# Side-chain swaps in an antibody Fv against CHCHD7

The target is human coiled-coil-helix-coiled-coil-helix domain-containing protein 7 (CHCHD7).

Target sequence (residues unprefixed): MPSVTQRLRDPDINPCLSESDASTRCLDENNYDRERCSTYFLRYKNCRRFWNSIVMQRRKNGVKPFMPTAAERDEILRAVGNMPY

Starting Fv (heavy chain H: and light chain L:, each numbered sequentially): VH: EVQLVESGAEVKKPGSSVKVSCKASGGTFSDYAISWVRQAPGQGPEWMGGIIPIFKTAKYAPKFQGRVTITADDFAGTVYMELSSLRSEDTAMYYCAREDWSKYFYMDVWGKGTTVTVSS VL: QSVLTQPPSVSAAPGQKVTISCSGSSSNIGNNYVSWYQQLPGTAPKLLIYDNNKRPSGIPDRFSGSKSGTSATLGITGLQTGDEANYYCGTWDRSLSAGVVFGGGTKLTVL

Modelled complex:
């Protein structure tokens, strides 16, 4: 079985991987000054909020997998038009 | 309602290591950072370091750099603090405390604490 | 010696008011938000004030906080015997070794 770390890096499991990496990079580059990273944090939180709402909708409709795969997420984002986060 | 629970009290010999766990009941760490704070008898609190589990990044206080390691296991919903090369002055109450990682530092939930005693 | 300086003790009678000071520097209090914690005997610290002057839910308005320059102040009015505790200020320090710093604490006695 893949390790916990490998599963968190799996794009089919973690829809907000690039946003979390950007937030981490900002903290590392700015000596953990959270105020300087607030824009990255907001993008990450909005990413999480958006995909959690999609998961809730898919659960309600019985669509599996509940978290869309990376390819399905690309299709959903394309359909939305504007980046929602 | 998030509650933080540290692992049980420990008695250790000088030169050994201790690893304390902190688990959030009924919640996740997705919005939170976890700090470790110790308090020796009769003393004020002393920040040891913290981790943002979702980003897997830790920051350590200079006094503890090189002796402390803070890690997170997202699967278990648990944060760990390991303090190595124990000395008698490491005898203290050890707390985990949470904070919103996206806001200014303040610790809004504290665990009840766990005692680490270092004696020969 | 704590990075943030607090008086070691203060006292007043029930019904009176006290203030507790916390002195720091531009790398901490001067440019960062201050929080205050109450520690009743035998218990863990509890958040009283965050973001300099805000109260979390459940903290009565007789607890107040303020900040001026590199100093912060906790105010407690209408003192009750149950307020007898240690009080700590805390903030982020942005110096090269950046991290959380606390005051050494102030013991409040209600007589």
């Amino acid at each position: 079985m893949p390790s916990v770390t490998q599963r968190l890096r799996d794009p089919d499991i973690n829809p907000c991987l690039s946003e979390s990496d950007a937030s981490t990079r900002c903290l590392d580059e700015n000596n953990y000054d959270r105020e300087r990273c607030s824009t990255y944090f907001l993008r990450y939180k909005n990413c999480r909020r958006f995909w959690n709402s999609i998961v809730m909708q898919r659960r309600k409709n019985g669509v599996k997998p509940f978290m869309p795969t990376a390819a399905e997420r690309d299709e959903i984002l394309r359909a939305v038009g504007n980046m929602p986060y | 309602e998030v509650q933080l629970v540290e692992s049980g009290a420990e008695v250790k010999k000088p030169g050994s290591s201790v690893k304390v766990s902190c688990k959030a009941s009924g919640g996740t760490f997705s919005d939170y950072a976890i700090s470790w704070v110790r308090q020796a008898p009769g003393q004020g609190p002393e920040w040891m370091g913290g981790i943002i589990p979702i980003f897997k990044t830790a920051k350590y206080a200079p006094k503890f750099q090189g002796r402390v390691t803070i890690t997170a296991d997202d699967f278990a919903g648990t944060v760990y603090m390991e303090l190595s090369s124990l000395r008698s002055e490491d005898t203290a109450m050890y707390y985990c405390a949470r904070e919103d990682w996206s806001k200014y530092f303040y610790m809004d939930v504290w665990g009840k604490g766990t005692t680490v005693t270092v004696s020969s | 010696q704590s990075v943030l300086t607090q008086p070691p003790s203060v006292s007043a009678a029930p019904g009176q008011k006290v203030t507790i000071s916390c002195s720091g520097s531009s790398s901490n209090i001067g440019n960062n938000y201050v929080s205050w914690y109450q520690q009743l005997p035998g218990t863990a610290p509890k958040l009283l004030i965050y973001d300099n002057n805000k109260r979390p839910s459940g903290i009565p308005d007789r607890f107040s906080g303020s900040k001026s320059g590199t100093s912060a102040t906790l105010g407690i009015t209408g003192l009750q015997t149950g307020d007898e505790a240690n009080y700590y200020c805390g903030t982020w320090d942005r110096s090269l070794s950046a991290g959380v710093v606390f005051g050494g604490g102030t013991k409040l006695t209600v007589l």

All structures and binding outcomes here are predicted; none is measured.

## H:S30E, H:K56G, H:Y104W, H:F105Y and L:N32H

The first candidate combines these five swaps, and predicted binding is improved over the start. In CDR-H3, H:Tyr105 keeps the phenylalanine's packing against Arg34 and adds hydrogen bonds to that residue and the Tyr32 backbone. H:Trp104 lies against Glu35, as the tyrosine did. L:His32 grazes Asp33, while H:Glu30 and H:Gly56 give up faint contacts with Arg48 and Leu8. The new hydroxyl is a plausible contributor, but no swap is isolated. The candidate becomes the running best.

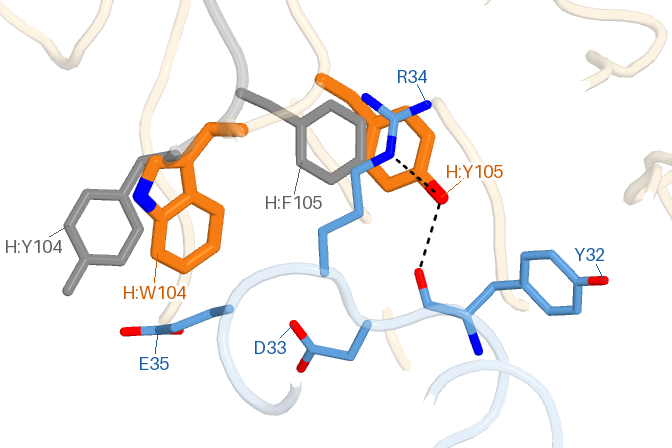
H:F105Y and H:Y104W near Tyr32, Asp33, Arg34 and Glu35, with old side chains gray, new ones orange and target residues blue. In every panel, a dashed line is a polar contact in that particular model; a bond that most other predictions lack is treated as absent in the text.

## H:I51Y and H:K59Q

With H:I51Y and H:K59Q in CDR-H2, predicted affinity falls sharply, and both are discarded. In the running best, H:Lys59 hydrogen-bonds to Asn31 and rests against Tyr32, while H:Ile51 makes no lasting target contact. The candidate cannot be placed reliably, so its contacts are unknown. Losing the lysine or crowding the loop with tyrosine could be responsible.

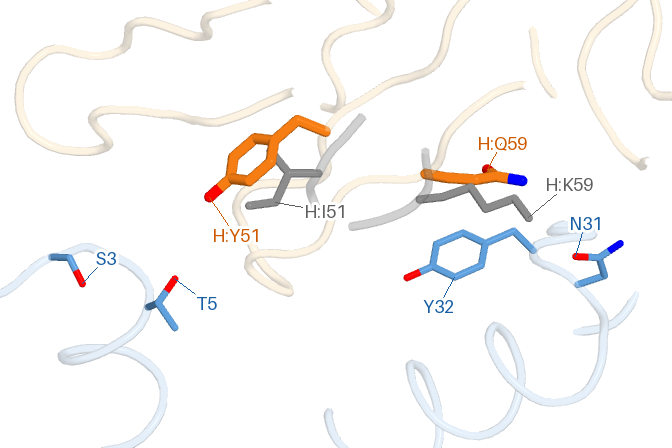
H:K59Q and H:I51Y with Ser3, Thr5, Asn31 and Tyr32.

## H:E30D and H:W104Y

Pairing H:E30D with H:W104Y leaves predicted binding essentially unchanged, and the running best stands. H:Asp30 gains a salt bridge to Arg7 without evident net benefit. Either aromatic ring at H:104 meets Glu35.

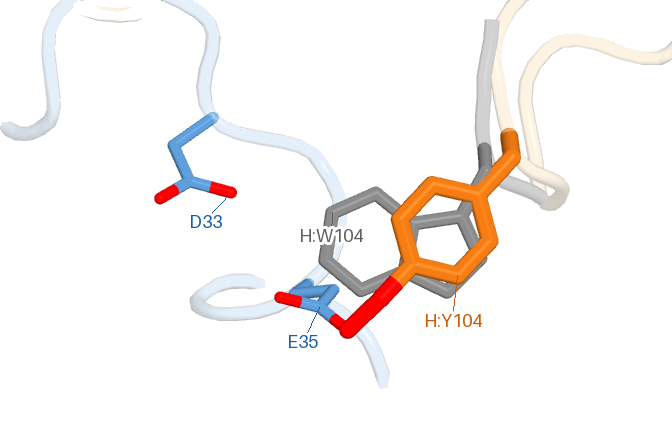
H:W104Y beside Asp33 and Glu35.

## H:E30Y and H:P62Q

The candidate carrying H:E30Y and H:P62Q probably scores below the running best and is dropped. H:Tyr30 gains packing against Arg48, and framework H:Gln62, like the proline, stays off the target. H:Thr57 trades its hydrogen bond with Tyr32 for one with Asp28, while H:Ile52 engages Tyr32. These shifts offer no clear explanation.

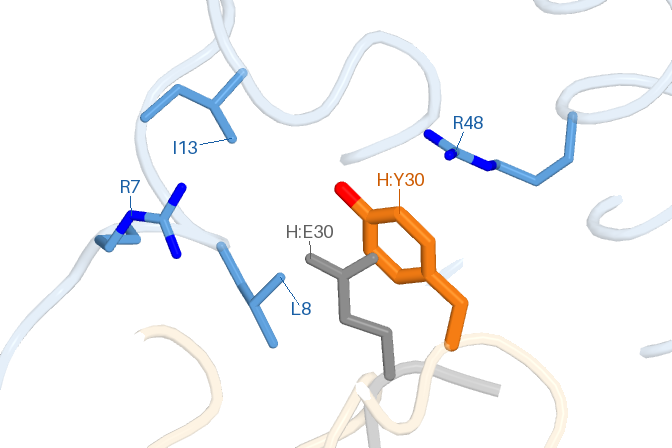
H:E30Y among Arg7, Leu8, Ile13 and Arg48.

## H:G50M

Predicted affinity holds roughly level with H:G50M, which is not adopted. The methionine reaches Tyr32, which glycine did not, but the added packing brings no clear advantage.

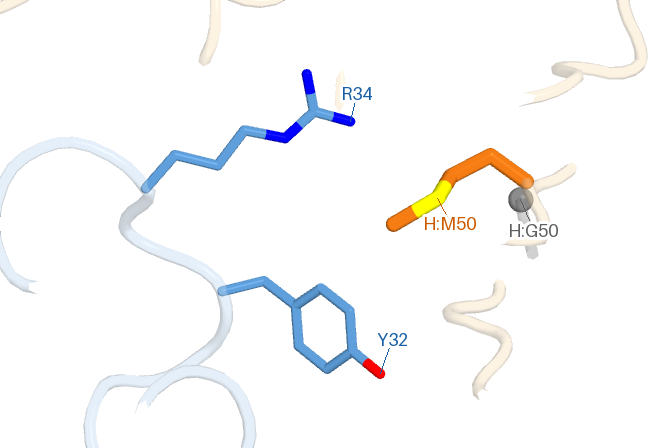
H:G50M near Tyr32 and Arg34.

## H:A58K and H:P62Q

Together, H:A58K and H:P62Q are predicted to stabilize the complex slightly, and both carry forward. The alanine's backbone hydrogen bond to Tyr32 gives way to a glancing contact, H:Gln62 stays outside the interface, and framework H:Asp74 now meets Val4. The contacts do not readily explain the small gain.

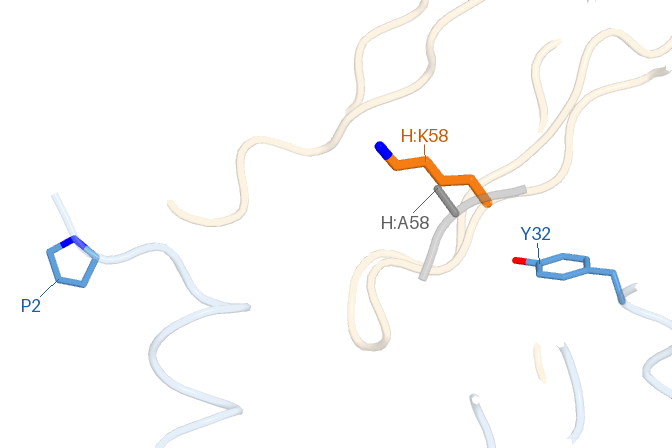
H:A58K with Pro2 and Tyr32.

## H:E30Y

On its own, H:E30Y slightly reduces predicted binding and is set aside. In the current running best, H:Glu30 of CDR-H1 lies against Arg48 and forms a salt bridge with it, whereas tyrosine holds no target contact. The lost charge pair may explain the decline, although that bridge is absent from earlier models containing the glutamate.

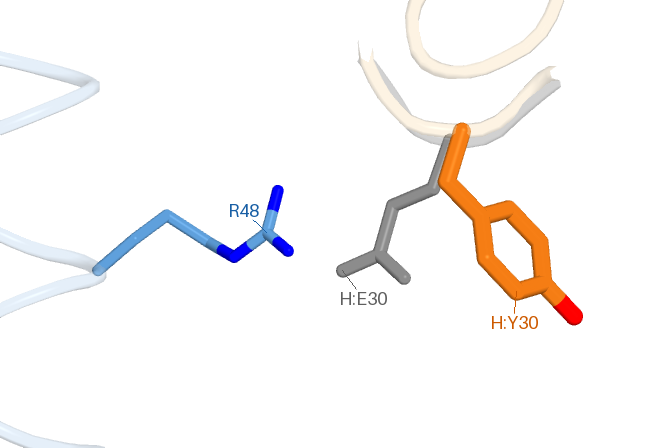
H:E30Y beside Arg48.

## H:K58Y, H:K59V and H:K103A

This triple swap is predicted to bind far worse and is rejected. H:Val59 still meets Tyr32, but its side chain cannot hydrogen-bond to Asn31. H:Tyr58 only brushes Tyr32, as the lysine did. H:Ala103 turns a faint Arg34 contact into a backbone hydrogen bond, while H:Trp104 loses Glu35. Both candidates that replace H:Lys59 fare badly, suggesting that it matters, though neither isolates it.

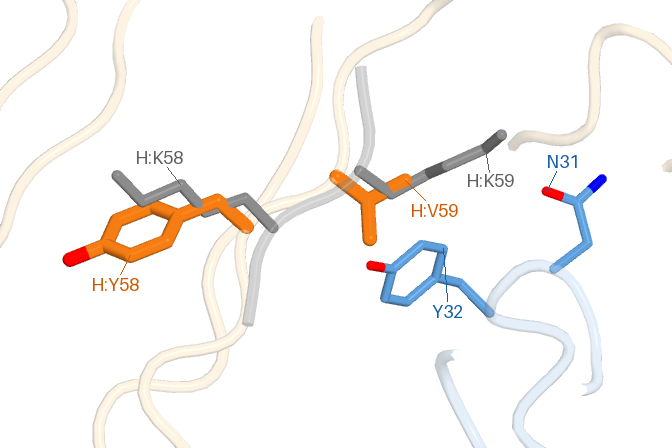
H:K59V and H:K58Y near Asn31 and Tyr32.

## H:G56D and L:S35H

With H:G56D and L:S35H, the candidate scores about level with the running best, and neither swap is kept. H:Asp56 adds packing against Thr5 and H:Asp74 pairs with Arg7, while L:35 remains out of contact. These additions near the target's N-terminus seem to count for little.

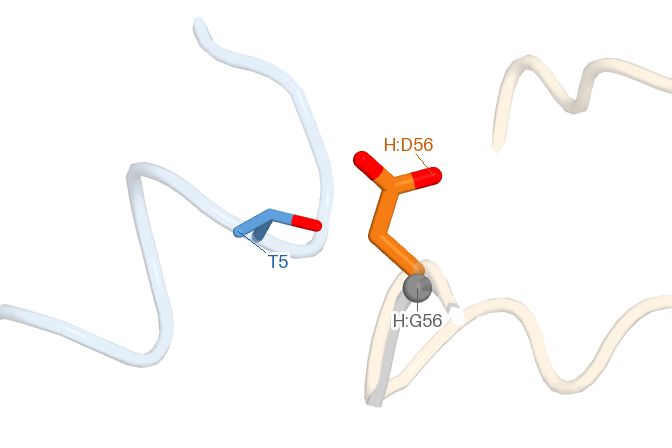
H:G56D next to Thr5.

## H:G50M on the H:Lys58, H:Gln62 background

Applied to the current running best, H:G50M improves predicted binding and is carried forward. Methionine again supplies a flexible, nonpolar contact with Tyr32 that glycine lacks, and this time H:Lys103 gains a backbone hydrogen bond to Arg34. Since the same swap was neutral earlier, its benefit may depend on H:Lys58 or H:Gln62; the Tyr32 contact alone cannot explain it.

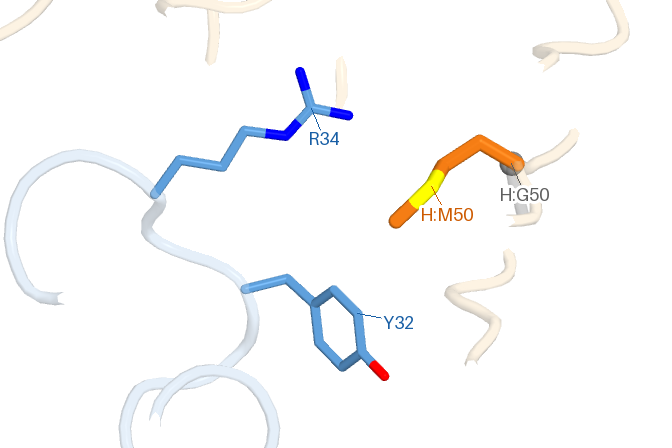
H:G50M with Tyr32 and Arg34.

## H:K58A and H:E99D

The combination of H:K58A and H:E99D is predicted to destabilize the complex, so the running best stays. H:Asp99 preserves the salt bridge to Arg34. H:Ala58 loses the backbone hydrogen bond to Tyr32 that H:Lys58 makes in this background. H:Met50 also leaves Tyr32, and H:Phe55 trades Ser20 and Tyr44 for Thr24. Either swap might shift how CDR-H2 sits.

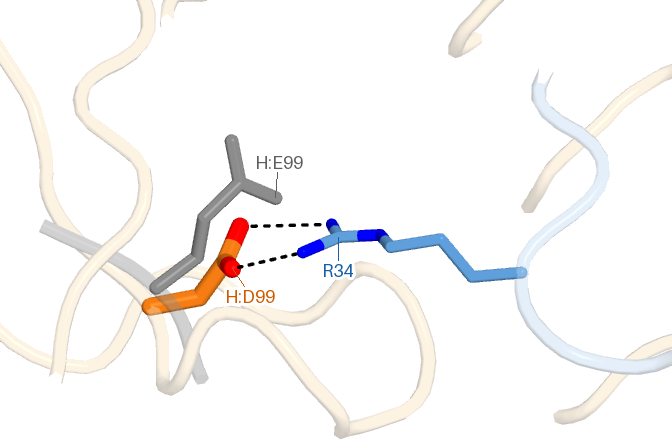
H:E99D beside Arg34.

## H:M50W and H:I52E

Predicted binding is greatly reduced by H:M50W with H:I52E, and neither is retained. Beforehand, H:Met50 rests against Tyr32 and H:Ile52 skims Leu27; afterward, the binding arrangement is too uncertain to assign contacts. Tryptophan may be too bulky, or glutamate may be poorly tolerated beside a nonpolar patch.

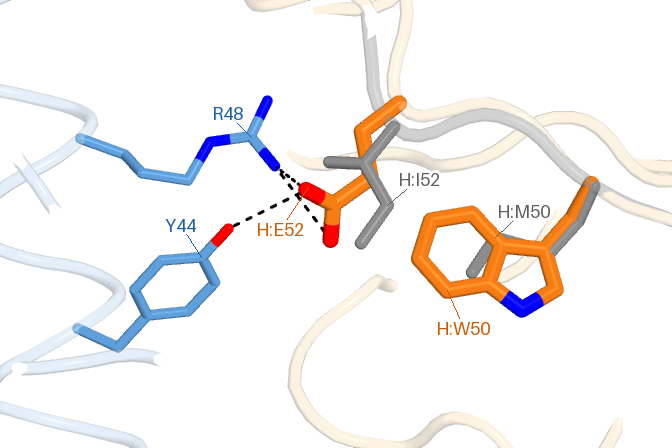
H:I52E and H:M50W with Tyr44 and Arg48, the old binder superimposed on the new pose.

## H:T57K and H:K103E

Introducing H:T57K and H:K103E makes little difference to predicted affinity, and the pair is not kept. H:Lys57 retains the threonine's packing against Thr24 and Tyr32 and adds a salt bridge to Asp28. Meanwhile, backbone hydrogen bonds to Arg34 disappear at H:Glu103, H:Asp100 and H:Trp101. A gain in one loop may cancel a loss in the other.

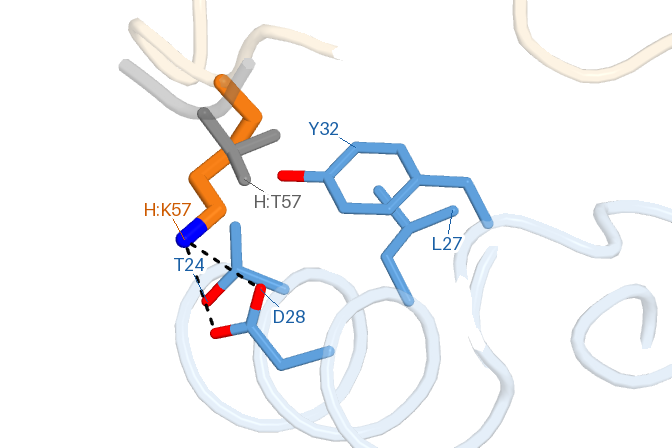
H:T57K among Thr24, Leu27, Asp28 and Tyr32.

## H:E99D and L:S97Y

Predicted affinity falls with H:E99D and L:S97Y, and both are dropped. H:Asp99 again keeps the Arg34 salt bridge, and neither residue at L:97 engages the target. Both candidates containing H:E99D lose ground, hinting that glutamate's longer reach suits Arg34, although each carries a second swap.

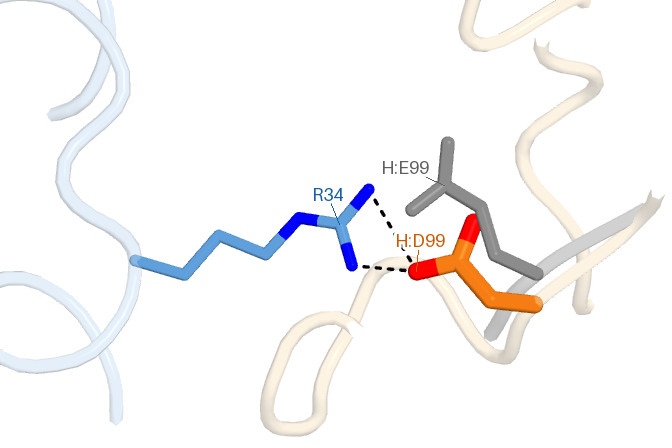
H:E99D with Arg34.

## H:D31S and H:T57K

When H:D31S accompanies H:T57K, predicted affinity rises, and the candidate becomes the running best. H:Lys57 again adds the Asp28 salt bridge while keeping Thr24 and Tyr32, now without loss of the backbone bonds to Arg34. This fits a useful charge pair, but H:D31S may contribute indirectly, even though neither residue at H:31 holds a target contact.

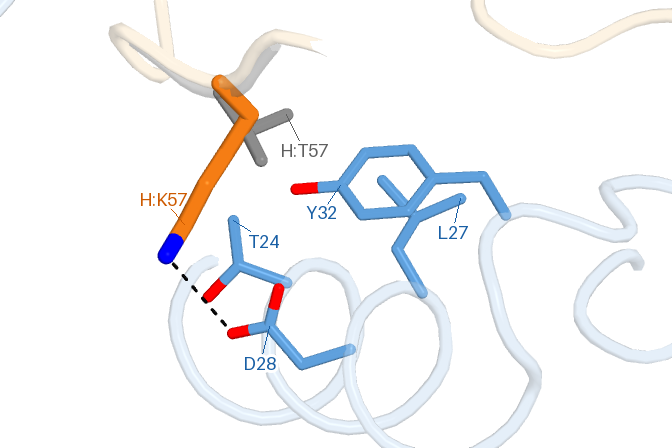
H:T57K near Thr24, Leu27, Asp28 and Tyr32.

## The final design

The last candidate is the overall best and is predicted to bind far better than the start. It carries H:S30E, H:D31S, H:G50M, H:K56G, H:T57K, H:A58K, H:P62Q, H:Y104W, H:F105Y and L:N32H, and its interface is modelled with confidence.

Final sequence: VH: EVQLVESGAEVKKPGSSVKVSCKASGGTFESYAISWVRQAPGQGPEWMGMIIPIFGKKKYAQKFQGRVTITADDFAGTVYMELSSLRSEDTAMYYCAREDWSKWYYMDVWGKGTTVTVSS VL: QSVLTQPPSVSAAPGQKVTISCSGSSSNIGNHYVSWYQQLPGTAPKLLIYDNNKRPSGIPDRFSGSKSGTSATLGITGLQTGDEANYYCGTWDRSLSAGVVFGGGTKLTVL

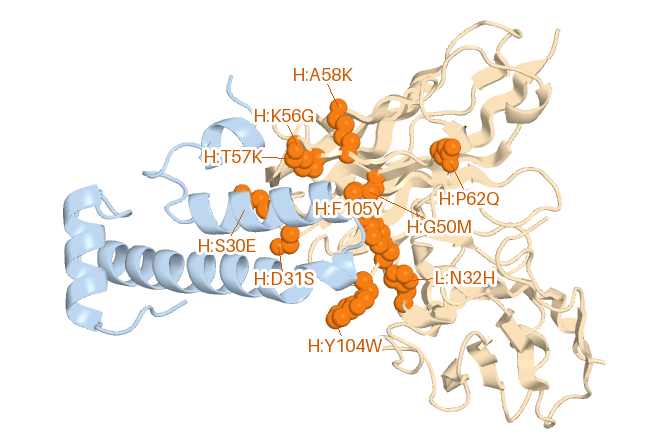
The final complex, with the target pale blue, the binder pale orange and side chains that differ from the start as orange spheres.

## What the predictions favor

The predictions favor a binder that surrounds the target's Asn31–Glu35 stretch. Tyr32 takes packing from H:Met50, L:Trp92 and the long side chains of H:Lys57 and H:Lys59, which also reach Asp28 and Asn31, respectively. Arg34 pairs with H:Glu99 and bonds to the CDR-H3 backbone, while H:Tyr105 offers it a ring and hydrogen-bonds to the Tyr32 backbone. L:Arg94 and L:His32 provide polar partners for Asp33, and either tryptophan or tyrosine at H:104 appears to suit Glu35. The aromatic H:Phe55 and H:Trp101, never varied, cover the helical surface at Thr24, Phe41, Tyr44 and Lys45.

On the evidence of combined swaps, the predictions disfavor replacing H:Lys59, shortening H:Glu99, and putting large rings or an acid into H:50–52. Tyrosine at H:30 is mildly unfavorable. They favor added contacts around Tyr32 and Asp28 that leave the bonds to Arg34 intact.